# Sequence variants of a minibinder against a bacterial MOSC domain-containing protein

The target is a bacterial MOSC domain-containing protein.

Target sequence: MSGTITNIFIKSAVGGAMQPVNLAQALANKGLEGDANIGKRRRQVLLIEHETITEWGLAPGTVRENVTVRNLALAGLPEGTRLQVGSAVLEVTGDCAPCEFMDQLAAGLRAKSAGRRGTLCRVVTGGTFAIGELVGLAASVAAAG

Starting binder sequence: SEAEIAGLSPAKKREWRRLNRRKKRLLRRLNRLAARVGRLLERLARLQASGKASKAEIARVERKILRLQKKIRRVVRRIRRVMRKRKALQ

Computed backbone of the complex, before any changes:
Amino acid sequence: MSGTITNIFIKSAVGGAMQPVNLAQALANKGLEGDANIGKRRRQVLLIEHETITEWGLAPGTVRENVTVRNLALAGLPEGTRLQVGSAVLEVTGDCAPCEFMDQLAAGLRAKSAGRRGTLCRVVTGGTFAIGELVGLAASVAAAG
Amino acid sequence: SEAEIAGLSPAKKREWRRLNRRKKRLLRRLNRLAARVGRLLERLARLQASGKASKAEIARVERKILRLQKKIRRVVRRIRRVMRKRKALQ
Repeated sequence: MSGTITNIFIKSAVGGAMQPVNLAQALANKGLEGDANIGKRRRQVLLIEHETITEWGLAPGTVRENVTVRNLALAGLPEGTRLQVGSAVLEVTGDCAPCEFMDQLAAGLRAKSAGRRGTLCRVVTGGTFAIGELVGLAASVAAAG
Repeated sequence: SEAEIAGLSPAKKREWRRLNRRKKRLLRRLNRLAARVGRLLERLARLQASGKASKAEIARVERKILRLQKKIRRVVRRIRRVMRKRKALQ
């Protein structure tokens, strides 16, 4: 079963607040239009499971994710895994490592969230995605390359 | 915003405003469809957690979610088209 986008957030400026939006435009090799992380190499889009945030007693957006996803396991996906997100294709680049920010949210959360603090991606194919759209594993173009 | 279009011809300003109104209507429809999907996802989670729901009942909810997701995809395509047309005026 494919997952569903429950929330989308754009970081308005470096160090700035997360702005909730209903729709985002993904730009190949750059990130999300209007997002402060645009142009990063590996940290273009941050995804996390809604279930994980709920487990921690937090509201969506609190861990500064771009996309909150329900009914799809993201944690532990290997680098190179491709995800179809609306009409965009993202590629996993690794786990988002928790830092002291997590302990500011809840005592002990930095340690508790290791490996589950979110999934970093880059944009492979540009497109548009909105709240309520599907997210799933894309057919791997395991280009021998 | 009106400031962004101040230099456009009167005809282009009218078209920009028309497209902007259409985008707003489409966004409202998107929000309604997304809310319906959200409620069905909550229902699906409860059915699955209970262990008492039949496979048929679960499948029915899943099909409804998929139908709504198809409608959402169509609305998003229309919004994208409106945004491109609006940008082309500027």

All structures and binding effects described here are computed, and only experiments could confirm them.

Round 1. The starting design, the first parent, receives L66Y and R73L, and predicted affinity falls sharply. In the parent, these residues of the binder's second helix only graze the target, L66 at target L134 and R73 at target E133. The variant cannot be placed on the target with confidence. Losing a positive charge near the acidic E133 may contribute, but that cannot be separated from the added bulk at position 66.

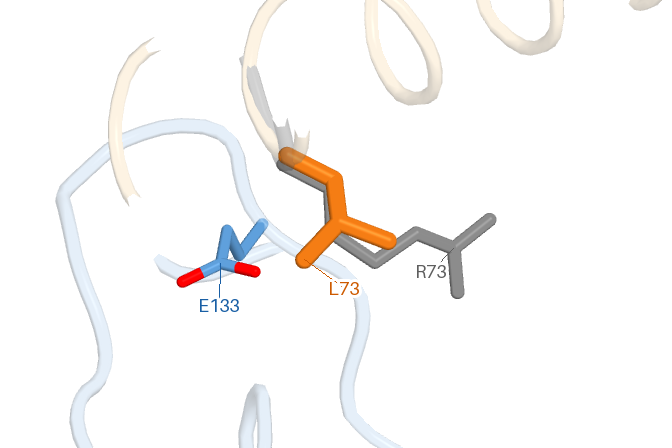
R73L near target E133, with the variant laid onto the parent's pose, the old side chain in gray, the new one in orange and the target residue in blue. Dashes in these pictures mark polar contacts in a single prediction; the text counts only contacts that most of the models share.

Round 2. With E62L, in the second helix, the binder is predicted to bind far more weakly. E62 has no consistent partner on the target in the parent, and the leucine variant has no reliable pose. The mutation trades a negative charge for a hydrophobic group, but the contacts do not explain the loss.

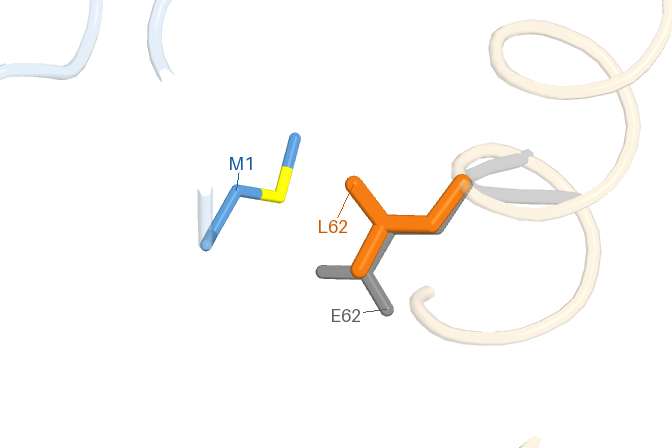
E62L laid onto the parent's pose, with target M1 shown.

Round 3. Pairing I72V with R80K lowers predicted affinity greatly. Binder I72 lies against target G132 and E133, while R80, further along the second helix, forms a hydrogen bond with target S87. The variant's placement is uncertain. Valine is one carbon smaller than isoleucine and lysine offers fewer hydrogen bond donors than arginine, so either seemingly conservative change could be responsible.

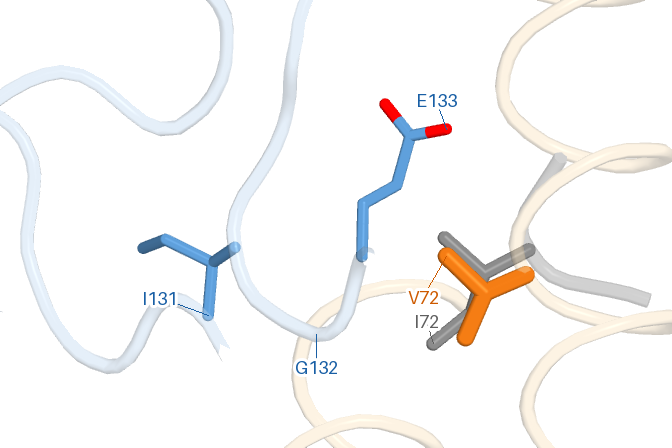
I72V with target I131, G132 and E133.

Round 4. L30V and E62A are made together, and the result is predicted to bind much more weakly. In the parent's first helix, L30 rests on target A130, whereas E62 makes no lasting contact. No dependable complex emerges for the variant. The shorter valine might lose touch with A130, but replacing E62 was already costly alone, so L30V need not be the cause.

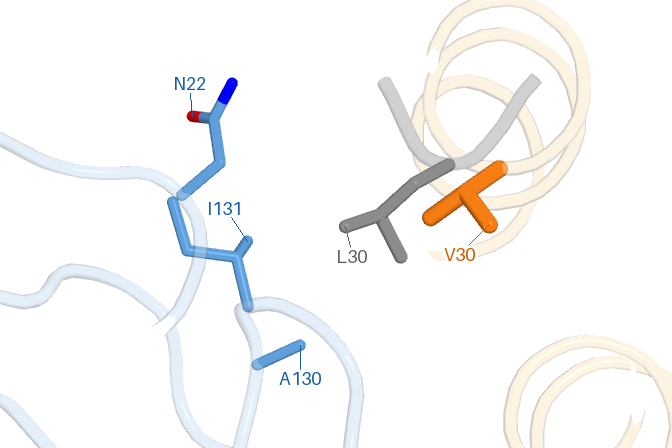
L30V superimposed on the parent's pose, beside target N22, A130 and I131.

Round 5. The single mutation I72H brings a steep fall in predicted affinity. Isoleucine fits against target G132 and E133, but with histidine the binding arrangement is unresolved. Because glycine has no side chain, a residue packing there comes close to the target's backbone, and a rigid ring may be hard to accommodate.

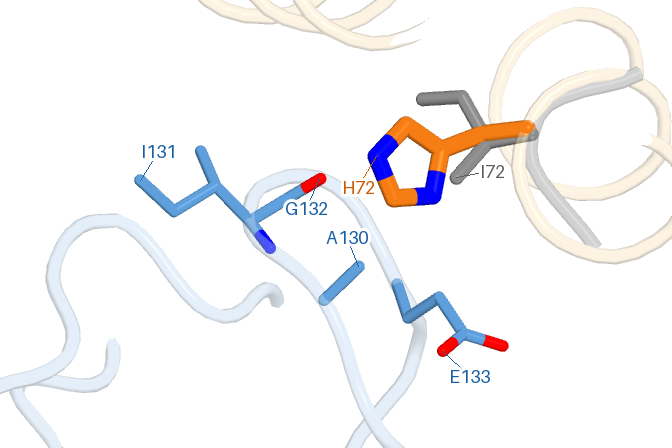
I72H laid onto the parent's pose, with target A130, I131, G132 and E133.

Round 6. R73N is predicted to bind more weakly, though the drop is smaller than those so far. The parent's arginine brushes target E133, and the asparagine variant cannot be positioned reliably. Asparagine is shorter and neutral, which suggests that reach or positive charge matters here even when direct contact is light.

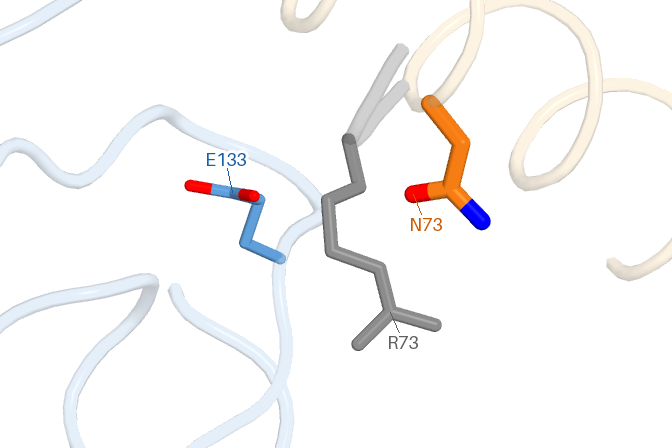
R73N beside target E133.

Round 7. When the first helix takes L41D, predicted affinity falls a long way. Binder L41 nestles against T4 and R70, both in strands of the target, while the variant has no trustworthy pose. An aspartate might seem a natural partner for that arginine, but any attraction apparently fails to make up for the loss of leucine's nonpolar bulk.

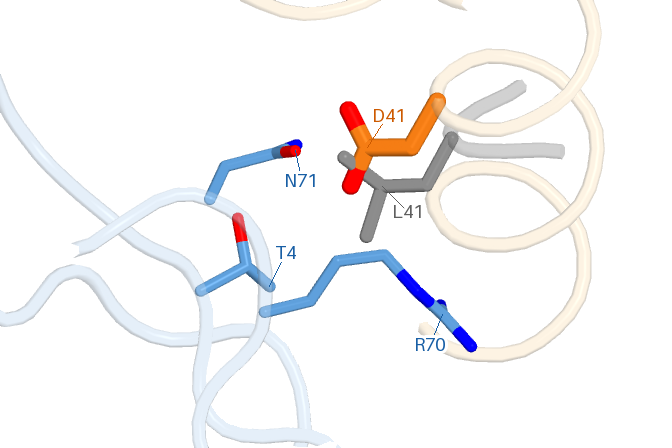
L41D with target T4, R70 and N71.

Round 8. A variant combining A34F and I72H is predicted to bind far more weakly. In the parent, the small A34 of the first helix sits against target I131, and I72 meets target G132 and E133. The new contacts are too uncertain to read. Phenylalanine could crowd I131, but I72H alone causes a large loss, so this round says little about position 34.

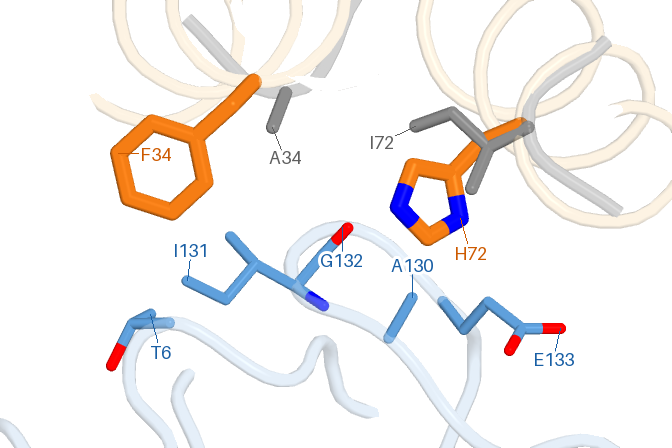
I72H and A34F overlaid on the parent's pose, with target T6, A130, I131, G132 and E133.

Round 9. With L41Q, predicted affinity falls steeply. The leucine's packing against target T4 and R70 gives way to a poorly defined complex. Glutamine is neutral and longer than aspartate, so negative charge and short reach cannot be the whole problem at this position. Together, the two mutations point to a need for a hydrophobic side chain.

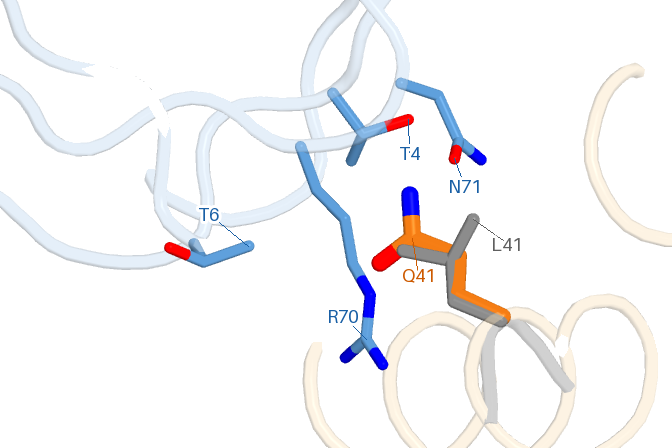
L41Q laid onto the parent's pose, among target T4, T6, R70 and N71.

Round 10. I72R gives a binder that is predicted to bind much more weakly. Where isoleucine lies on target G132 and E133, arginine yields no convincing pose, despite the acidic residue nearby. Its long, charged side chain may be too large for the space. The starting design is still the parent, with no mutation carried forward.

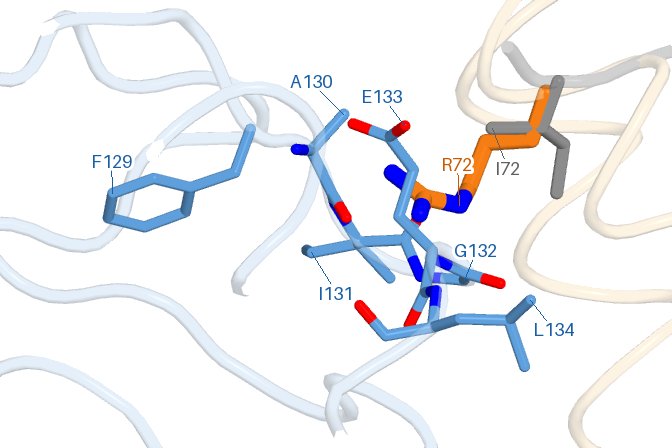
I72R overlaid on the parent's pose, with target residues F129 through L134.

Round 11. The second helix takes Q69E, and predicted affinity rises sharply. Binder Q69 forms hydrogen bonds with target T4 and the G132 backbone and leans on L134. E69 instead packs against target T4 and G132 and makes a salt bridge with target R70. Glutamate is nearly the same shape as glutamine, so the new charge pair is a likely source of the gain. The whole binder also shifts: its L30 and A34 reach target N22, L30 leaves target A130, L41 moves from target T4 to T6, and I72 loosens from target G132. This variant becomes the parent.

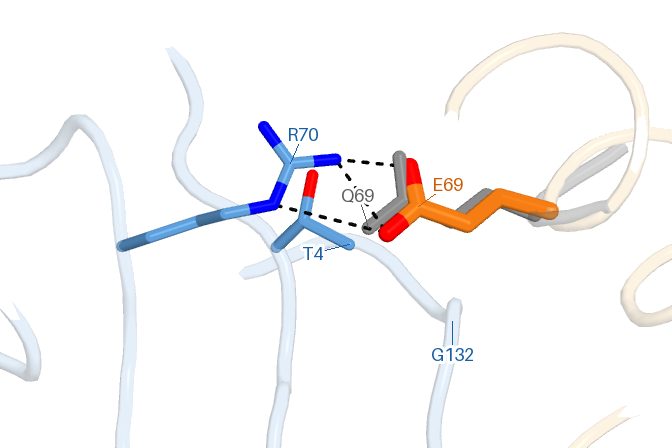
Q69E with target T4, R70 and G132, the old binder laid onto the new pose.

Round 12. Adding I72Q produces a design predicted to bind more tightly. In the shifted parent, I72 only skims target I131 and G132, whereas Q72 settles against both. Binder L41 gains packing with target H50 and R70, and E62 gains a salt bridge to that same arginine. In exchange, binder L30 loses contact with target L23, while N31 loses its hydrogen bond to target N22 and A34 its packing there. A flexible, neutral side chain of moderate length may suit this spot, although valine, histidine and arginine were tried only before the shift. I72Q is carried forward with Q69E.

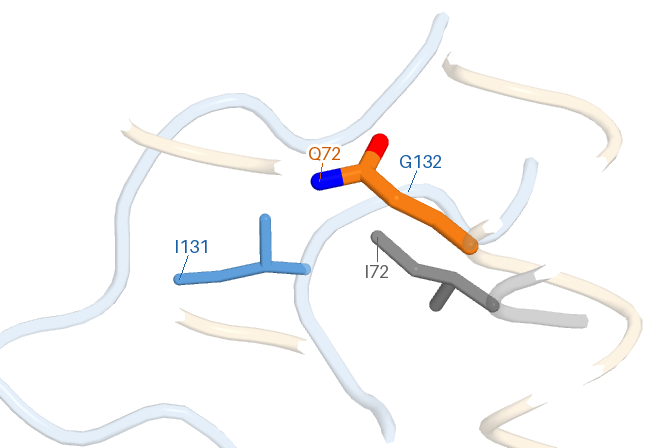
I72Q against target I131 and G132.

Round 13. N31L, in the first helix, leaves predicted affinity about the same. Binder N31 rests against N22 in a target loop, and leucine makes only glancing contact with it. That packing therefore seems to contribute little, and the parent is retained.

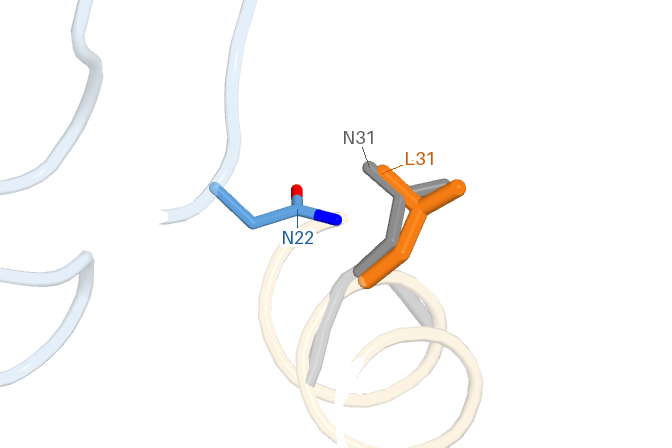
N31L beside target N22.

Round 14. The R73H variant is predicted to bind far more weakly. In the current parent, R73 donates a hydrogen bond to the backbone of target G132 and lies along G132, E133 and L134. With histidine, no secure pose is found. Shorter and mostly uncharged at neutral pH, it probably cannot reproduce these interactions, in keeping with the losses seen in the asparagine and leucine variants. R73 stays.

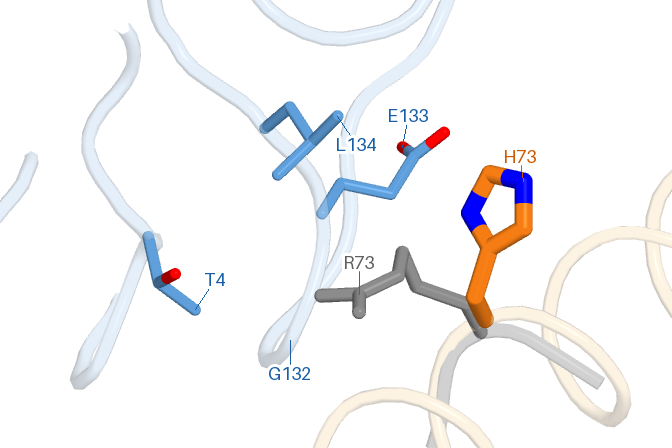
R73H with target T4, G132, E133 and L134.

Round 15. N31G and K70R enter the binder together, and predicted affinity rises greatly. N31 packs against target N22, which G31 hardly reaches. Binder position 70, in the second helix and distinct from the target's R70, has no steady contact as either lysine or arginine. The contacts do not account for the gain, and neither mutation can be credited alone. Both pass into the new parent.

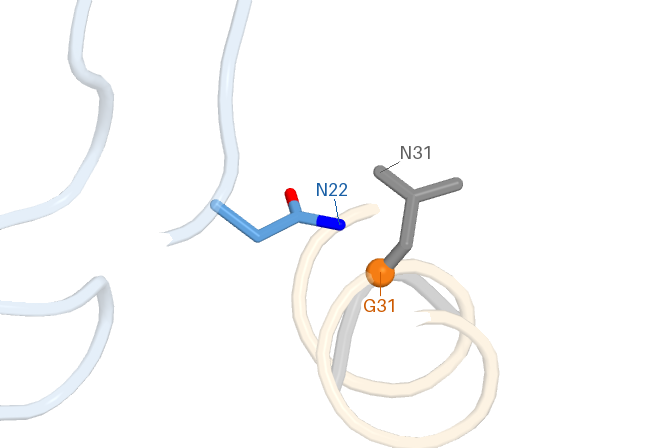
N31G next to target N22.

Round 16. After L27M, in the first helix, predicted affinity is essentially unchanged. Both leucine and methionine lie against target L23 and form a backbone hydrogen bond with target N22, and methionine adds packing on N22. The two similarly sized hydrophobic side chains appear interchangeable here, and the parent keeps L27.

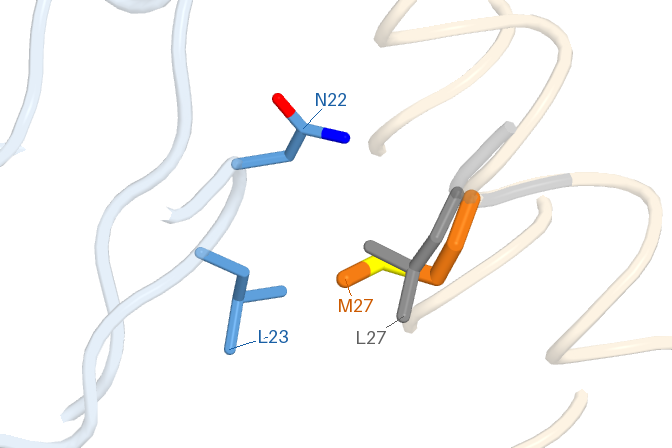
L27M with target N22 and L23.

The best design overall comes from round 15. It carries N31G, Q69E, K70R and I72Q, has a confidently modelled interface, and is predicted to bind far more tightly than the start.

Final binder sequence: SEAEIAGLSPAKKREWRRLNRRKKRLLRRLGRLAARVGRLLERLARLQASGKASKAEIARVERKILRLERKQRRVVRRIRRVMRKRKALQ

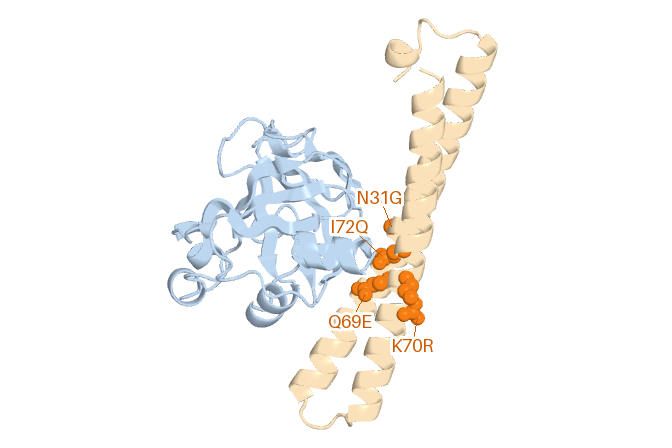
The whole final complex, with the target in pale blue, the binder in pale orange and the side chains that differ from the start as orange spheres.

The predictions favor a binder that meets target R70 with both charge and nonpolar packing. Glutamates at binder positions 62 and 69 form salt bridges with it, while L41 lies against it and target T6 and H50. Along the target stretch from A130 to L134, they favor glutamine at binder position 72, at least alongside E69, and a long, positive arginine at 73 that reaches the G132 backbone.

Other binder residues complete the modelled interface, though none of these was varied alone: L30 on target N22, A34 on target I131, V76 on target A130 and E133, and R80, which hydrogen bonds to target T128 and pairs with E133. Binder position 27 accepts leucine or methionine, and position 31 appears tolerant. Glycine at 31 and arginine at binder position 70 are supported only as a pair.

The changes to avoid, by these predictions, are polar replacements for L41, nonpolar replacements for E62, histidine or arginine at 72, and shorter, uncharged side chains in place of R73.